User: An isoleucine sits on a helix of my target, with phenylalanines nearby. The target is a C-type lectin domain-containing protein from Salmoninae, possibly just one domain, and the mutations are all in a 67-residue minibinder.

Target: MTDLQMLFLILLQFRNPPCLLLSDDLVTFAADQRNPCPRGWFQFNSRCFMFVKTARTWPNAEYLGANLASVHSYEESQFLQAVVLITTGSFPLTWIGGFDAVQDRLWFWSDGSKFDHESWAEGEPNNHNGAREPCIQINFGAENGWNDESCGKSYPSVCSIRTCLILQTVN

Starting binder: MSITEEKIIRFFERLGLTGFENLSDEIRREILYQNIDALAELEGSFRDPEVREEFKRLIEELKRERR

The two are predicted to dock like this:
């Protein structure tokens, strides 16, 4: 089996695959071999999350170098909320990476992952026809759900990156 | 729930942080044990030296339990 075939088979195991790093001499095939998250980032499965306190518009938050966070399960949603809570002591309105600016009511994650989970607050998303609220914030309403909001408003954000598998060729 | 987990929950309650005790056991343990180093970085957020010292001790207790 070629190294590319093995890499392909490994990547097929992941719904949201990690980035891949090659080291100088070895390819490590164990899926558990990953770079740790950067200092101060919280890890859940193959992803790292960080709350960014500085309020920014959605596009400025996304431009900052890491994607705004995507959410793919109830458990991941709860973990993200735990990170916000432990970092801030509350549940502030906070940007995440969901948007439907390309086509109304077709939601995408800015990190390119599939939009396969939703946790809208009651009554959300509002009717977007004629409105310019194509960005998602969390912690809206009594249940801290999702809300569609104007991307030009400034809020803190949650950013994410993927942990990387370390691949080394074995000679 | 361990005694140290209960101490940390009470610590956060005294600081006015509500909701940590309502997290599922899975999510709370992900924060406390799988992310203990990231959690420890929050020490700098506490202005009161006595609070920082108590937090530091709780983190050391968690590290001993992780073994």
């Amino acid at each position: 089996m070629t190294d590319l075939q093995m890499l392909f088979l490994i990547l097929l195991q992941f719904r949201n695959p990690p980035c891949l790093l090659l080291s100088d001499d070895l390819v490590t095939f164990a899926a558990d071999q990953r770079n740790p998250c950067p200092r101060g980032w919280f890890q859940f499965n193959s992803r790292c999350f960080m709350f960014v306190k500085t309020a920014r518009t959605w596009p400025n938050a996304e431009y900052l170098g890491a994607n705004l966070a995507s959410v793919h399960s109830y458990e991941e949603s709860q973990f993200l909320q735990a990170v916000v809570l432990i970092t801030t002591g509350s549940f502030p309105l906070t940007w995440i990476g969901g948007f439907d600016a390309v086509q109304d009511r077709l939601w995408f994650w800015s990190d390119g992952s599939k939009f396969d989970h939703e946790s809208w607050a009651e009554g959300e998303p509002n009717n977007h026809n004629g409105a310019r609220e194509p960005c998602i914030q969390i912690n809206f309403g009594a249940e801290n759900g999702w809300n569609d909001e104007s991307c030009g408003k400034s809020y803190p954000s949650v950013c994410s990156i993927r942990t990387c598998l370390i691949l080394q060729t074995v000679n | 729930m361990s005694i140290t987990e209960e101490k940390i929950i009470r610590f956060f309650e005294r600081l006015g942080l509500t909701g940590f005790e309502n997290l599922s056991d899975e999510i709370r343990r992900e924060i406390l044990y799988q992310n203990i180093d990231a959690l420890a970085e929050l020490e700098g957020s506490f202005r009161d030296p006595e609070v920082r010292e108590e937090f530091k001790r709780l983190i050391e207790e968690l590290k001993r339990e992780r073994r």

How do they meet?

Model: The binder's second helix lies across the target's F42, F44 and F79, while its first helix and the following loop reach that isoleucine, I86. All structures and binding outcomes here are computed, not measured.

User: Should I prioritize F to S at position 12 with E to D at position 41?

Model: No, predicted binding falls. The binder's D41 keeps the salt bridge to the target's R39, but S12 gives up the phenylalanine's contact with target I86. That lost hydrophobic cover is the likelier cause.

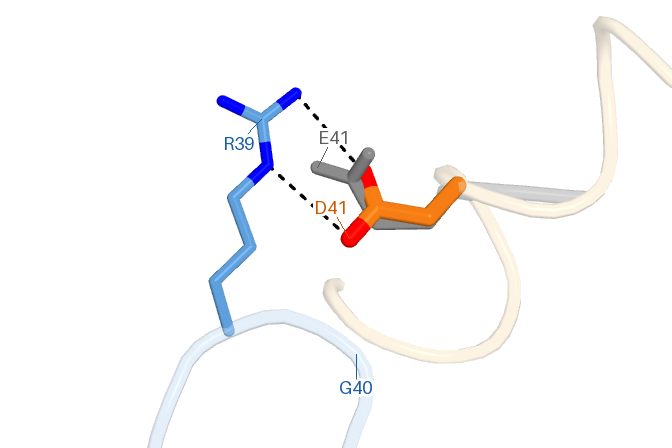
E to D at position 41 near target R39 and G40, with the old side chain gray, the new one orange and target residues blue. The close-ups each come from a single predicted structure, whose polar contacts are dashed; only those that persist from model to model count as bonds in the text.

User: Is binding impaired by Q to D at position 34 with R to Q at position 67?

Model: Not at all; it is predicted to improve, making this the best design so far. Unlike the glutamine, binder D34 grazes the target's R34, N35 and Q43, while position 67 has no steady contact either way. The pose shifts, taking binder L17 to target Q81 and A82. An acid near an arginine may help, though neither mutation is isolated.

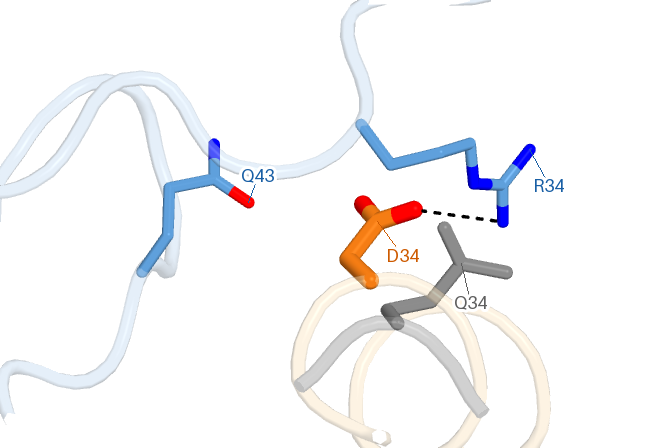
Q to D at position 34, with target R34 and Q43.

User: Building on that, characterise I to W at position 27 with D to E at position 34.

Model: Very unfavourable: predicted binding suffers badly. No reliable pose emerges. Binder I27 rests against target F44 and E75, where tryptophan may be too bulky, but the longer acid could also contribute.

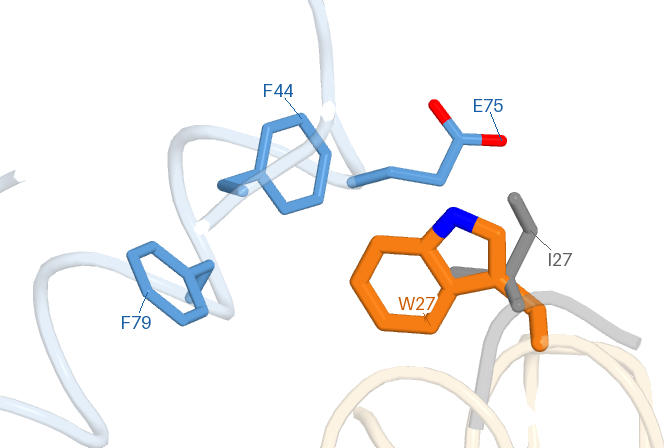
I to W at position 27, with target F44, E75 and F79.

User: Does L to H at position 23 with S to N at position 45 hold the target more firmly?

Model: No, far less firmly, by prediction, and the binder's placement becomes uncertain. Its L23 lies against target Y74, E75 and Q78, whereas S45 only brushes I86, T87 and T88. A polar histidine may replace the leucine poorly.

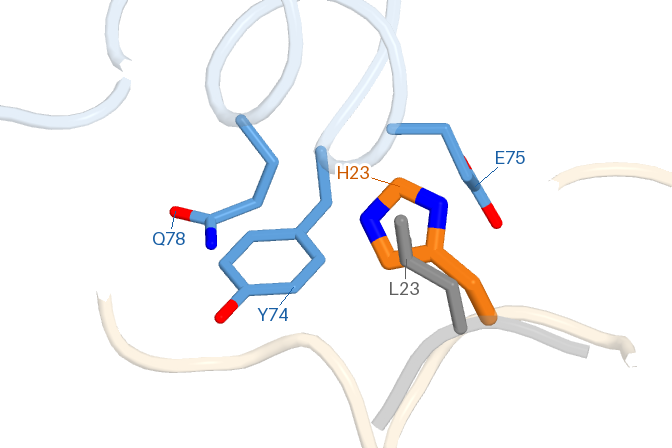
L to H at position 23, with target Y74, E75 and Q78.

User: Is F to M at position 20 with D to A at position 34 worth prioritizing?

Model: No, predicted binding drops sharply. Binder M20 reaches target I86, but the backbone hydrogen bond from F20 to target Q78 disappears, as do the light contacts of position 34. Binder N22 and F55 also release target Y74 and I86, so the loss is widespread.

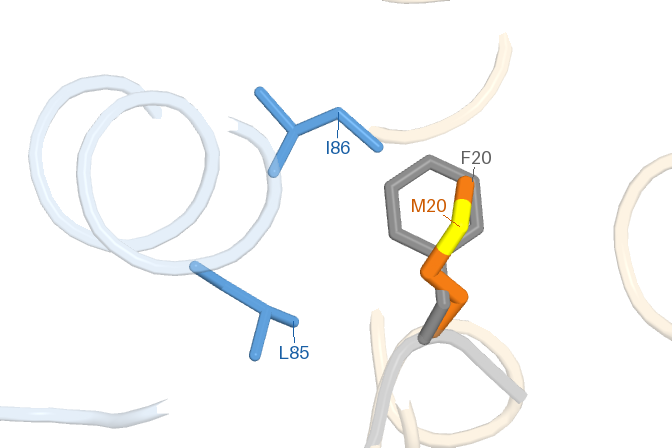
F to M at position 20, with target L85 and I86 and the old binder laid onto the new pose.

User: Does L to F at position 23 with E to S at position 30 impair binding?

Model: No, predicted binding is enhanced, and this becomes the best design so far. The pose shifts: binder F23 settles against target Q78, Q81, A82 and F91, and L17 returns to target L85, I86 and G89. Binder S30 touches target F79 as well as F44. The ring plausibly fills its site better, although removing a charge beside phenylalanines may help too.

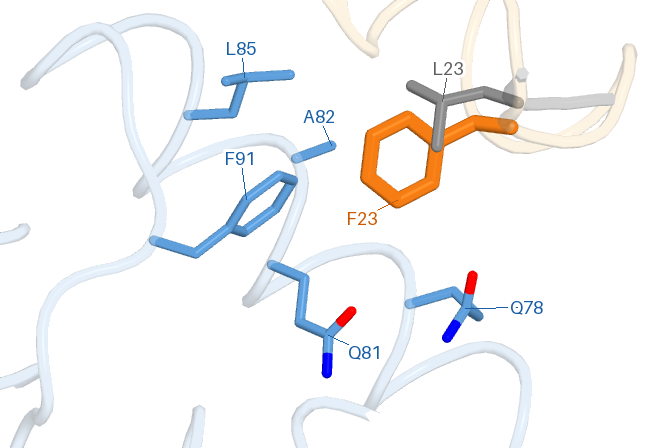
L to F at position 23, with target Q78, Q81, A82, L85 and F91 and the old binder laid onto the new pose.

User: From there, what is the effect of I to M at position 27 with R to P at position 66?

Model: Unfavourable: modelled binding suffers. Binder M27 keeps target F44, Q78 and F79 but loses E75, and binder S30 leaves F44. P66 removes a positive charge near target R34, which ought to help, so a poorer methionine fit or proline disturbing the last helix may be responsible.

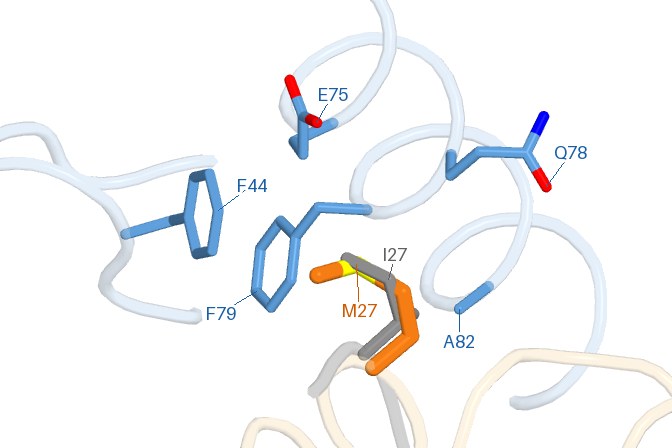
I to M at position 27, with target F44, E75, Q78, F79 and A82.

User: I'm curious whether S to W at position 30 with D to N at position 34 tightens the hold.

Model: It is predicted to hold about as firmly, so neither is kept. Binder W30 adds target Q43 and N45 to F44 and F79, while N34 loses the backbone hydrogen bond that D34 makes with Q43 in the current pose. Gain and loss may cancel.

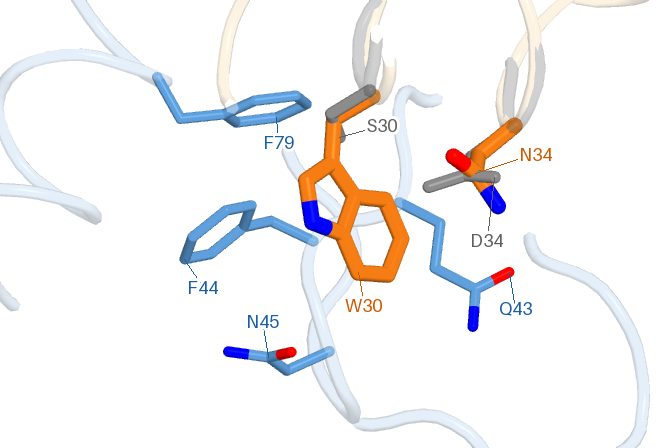
S to W at position 30 and D to N at position 34, with target Q43, F44, N45 and F79.

User: Should I prioritize T to S at position 18 with D to S at position 25?

Model: No particular reason; predicted binding is essentially unchanged. Binder S18 skims target L85, like the threonine, and also F91. Position 25 has no steady contact either way, so both seem peripheral.

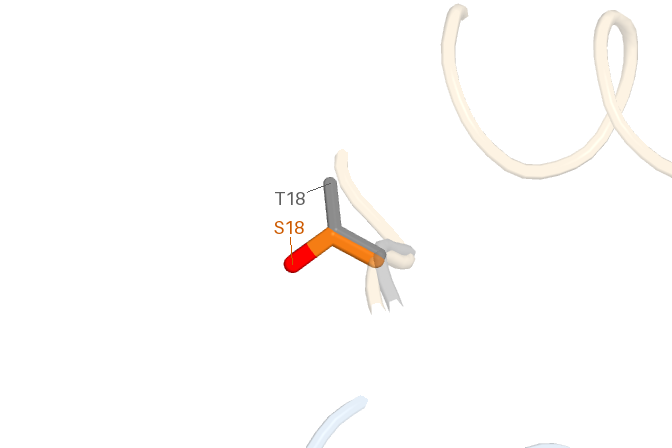
T to S at position 18, with no target residue close enough to draw.

User: Is binding impaired by L to Q at position 17 with L to R at position 42?

Model: No, it is predicted to be preserved, though without a gain to carry forward. Binder Q17 keeps target G89 but loses L85 and I86. Binder R42 trades hydrophobic contact with I86 for hydrogen bonds to the backbone of target I86 and T87, which may compensate.

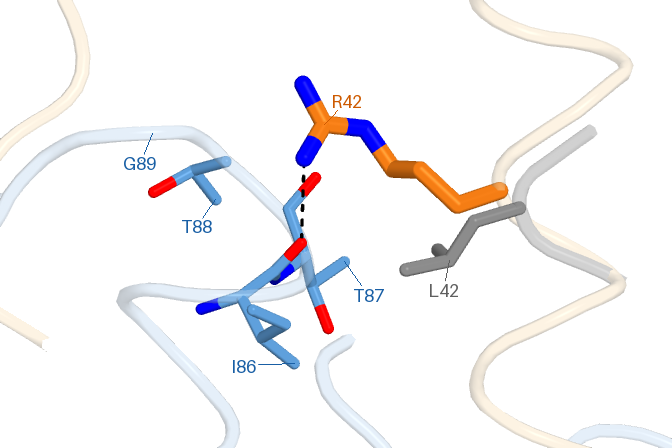
L to R at position 42, with target I86, T87, T88 and G89.

User: Characterise F to M at position 12 with I to L at position 27.

Model: Unfavourable: computed binding weakens. Binder M12 still meets target I86, although binder L17 no longer does. L27 retains only target Q78 and F79, losing F44 and E75. Leucine branches farther from the backbone than isoleucine, which may suit this spot less well.

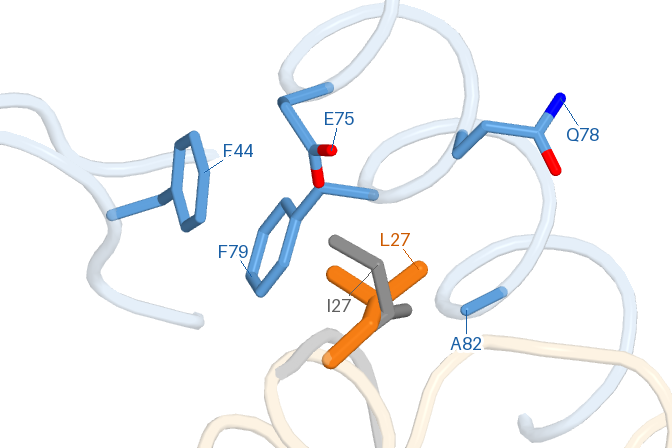
I to L at position 27, with target F44, E75, Q78, F79 and A82.

User: Is the target bound more firmly with F to L at position 23 and I to V at position 31?

Model: No, much less firmly in the prediction. Binder L23 keeps only target A82, and V31 keeps only F79, surrendering F42, A82 and I86. Shrinking both side chains probably leaves the hydrophobic centre underfilled.

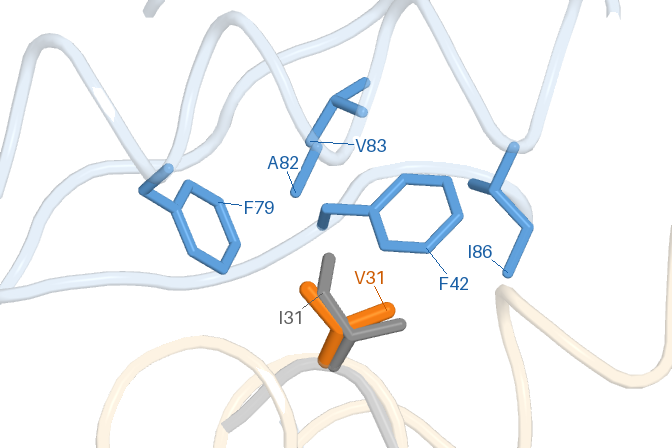
I to V at position 31, with target F42, F79, A82, V83 and I86.

User: Should I put T to I at position 18 with N to I at position 35 first in line?

Model: No, predicted binding falls steeply, with no dependable pose. Binder N35 lies against target F42 and Q43 and hydrogen-bonds to the Q43 backbone, which an isoleucine side chain cannot do. That seems likelier to matter than the marginal position 18.

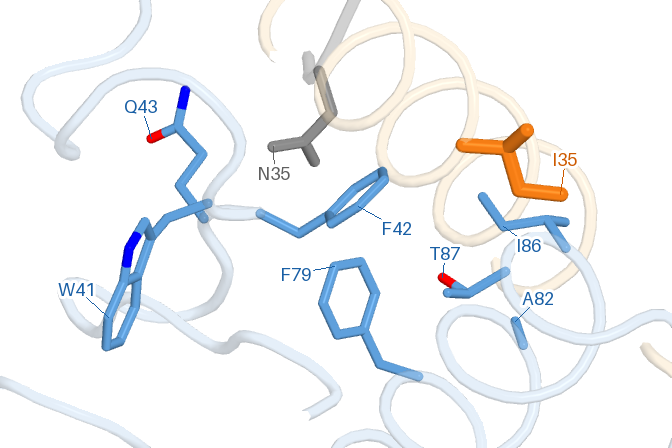
N to I at position 35, with target residues including F42 and Q43 and the variant laid onto the earlier pose.

User: Does binding suffer from F to Y at position 23 with K to R at position 56?

Model: No, it is expected to stay about level, so the best design so far stands. Binder Y23 keeps target Q78, Q81 and A82, losing F91 but hydrogen-bonding to Q81. Position 56 makes no lasting contact. Either ring appears acceptable.

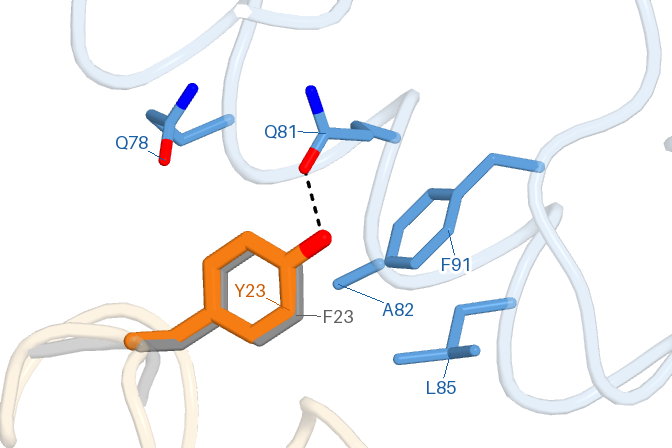
F to Y at position 23, with target Q78, Q81, A82, L85 and F91.

User: How would you characterise F to A at position 23 with D to V at position 34?

Model: Strongly unfavourable for predicted binding. Binder A23 loses all the ring's contacts, and V34 only grazes target N35 and Q43, without the hydrogen bond. Either loss could contribute.

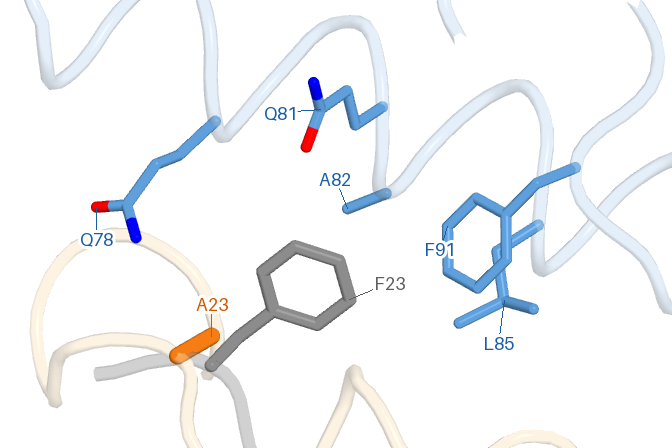
F to A at position 23, with target Q78, Q81, A82, L85 and F91.

User: Does T to S at position 18 with F to I at position 23 give a firmer hold?

Model: No, the modelled hold is far weaker. Binder I23 touches only target A82, and binder S30 leaves target F79. Since S18 is tolerated in an earlier variant, the missing ring is the probable cause: hydrophobicity alone seems not to replace its reach.

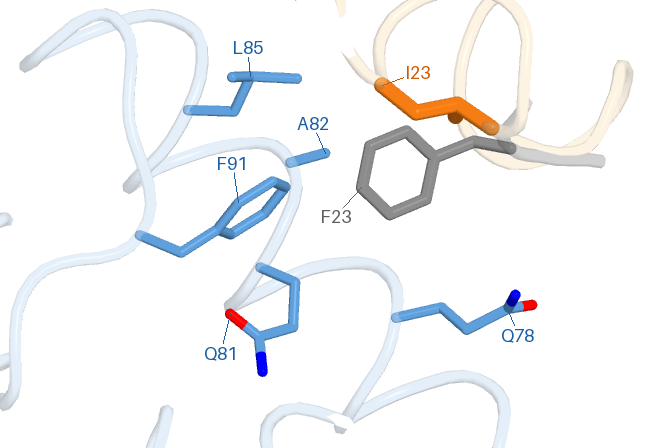
F to I at position 23, with target Q78, Q81, A82, L85 and F91.

User: Should I prioritize L to E at position 17 with F to M at position 20?

Model: No, predicted binding declines. Binder E17 keeps only target G89, while M20 touches L85 as well as I86, and binder I31 exchanges target I86 for V83. A charge beside this hydrophobic patch may be costly, but M20 also appears in an earlier weakened variant.

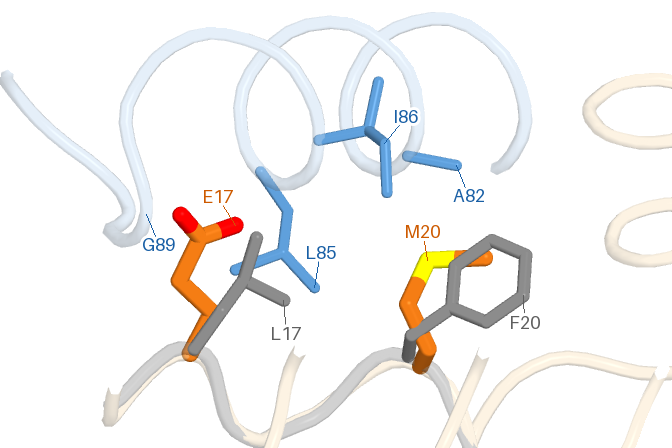
L to E at position 17 and F to M at position 20, with target A82, L85, I86 and G89.

User: Is binding impaired by F to N at position 23 with I to N at position 31?

Model: Yes, severely, according to the prediction, which finds no trustworthy pose. Binder F23 and I31 together cover target residues including F42, F79, A82, I86 and F91, a greasy surface that small polar amides presumably suit poorly.

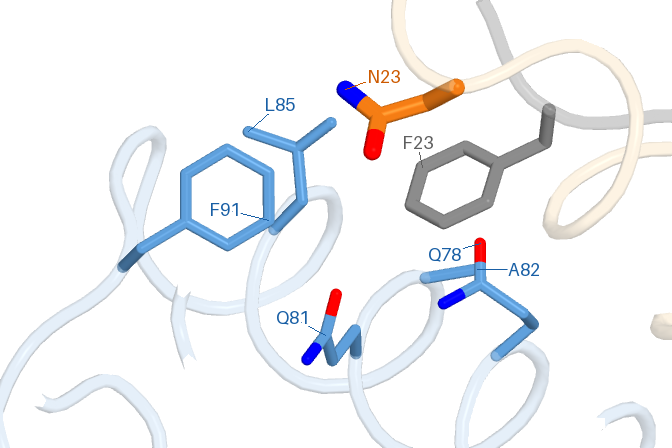
F to N at position 23, with target Q78, Q81, A82, L85 and F91 and the variant laid onto the earlier pose.

User: Characterise I to L at position 27 with E to Q at position 41.

Model: Very unfavourable: predicted binding drops greatly. Binder L27 again loses target F44 and E75, and binder S30 leaves F44 and F79. Binder Q41 hydrogen-bonds to target R39, but the salt bridge is gone, which may explain why this fares worse than the other L27 variant.

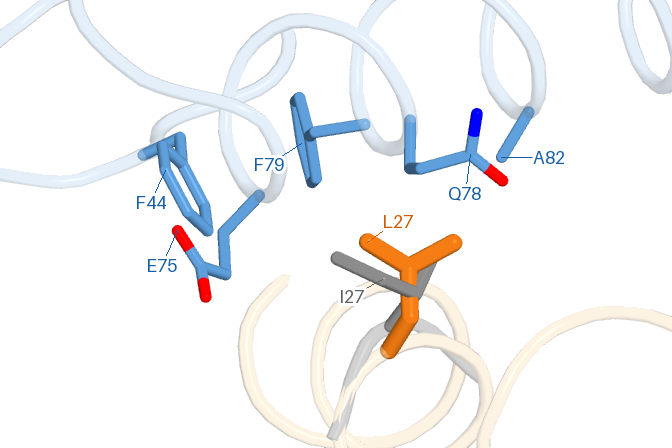
I to L at position 27, with target F44, E75, Q78, F79 and A82.

User: Which design is best overall?

Model: The one carrying L to F at position 23, E to S at position 30, Q to D at position 34 and R to Q at position 67. It is predicted to bind far better than the start, with a confidently modelled interface.

Final binder: MSITEEKIIRFFERLGLTGFENFSDEIRRSILYDNIDALAELEGSFRDPEVREEFKRLIEELKRERQ

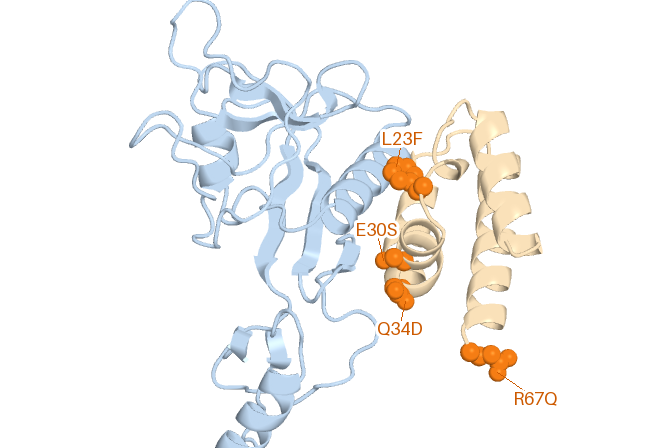
The final complex, with the target pale blue, the binder pale orange and side chains that differ from the start as orange spheres.

User: What does this target want from a binder?

Model: The predictions favor a well-filled hydrophobic centre: an aromatic ring at binder position 23 against target Q78, Q81 and A82, and isoleucines at 27 and 31 over target F44, F79 and F42. Binder F12, L17, F20 and L42 cover target I86, although Q17 with R42 is tolerated.

Around that centre, they favor binder D34 and N35 hydrogen-bonding to target Q43, and an acid at 41 facing target R39. Binder positions 18, 25, 30 and 56 look more permissive.

Because the mutations come in pairs, individual blame remains an inference, but the predictions argue against non-aromatic residues at binder position 23, replacing either central isoleucine, a small polar residue at 12, and removing the hydrogen bond at 35 or the charge at 41.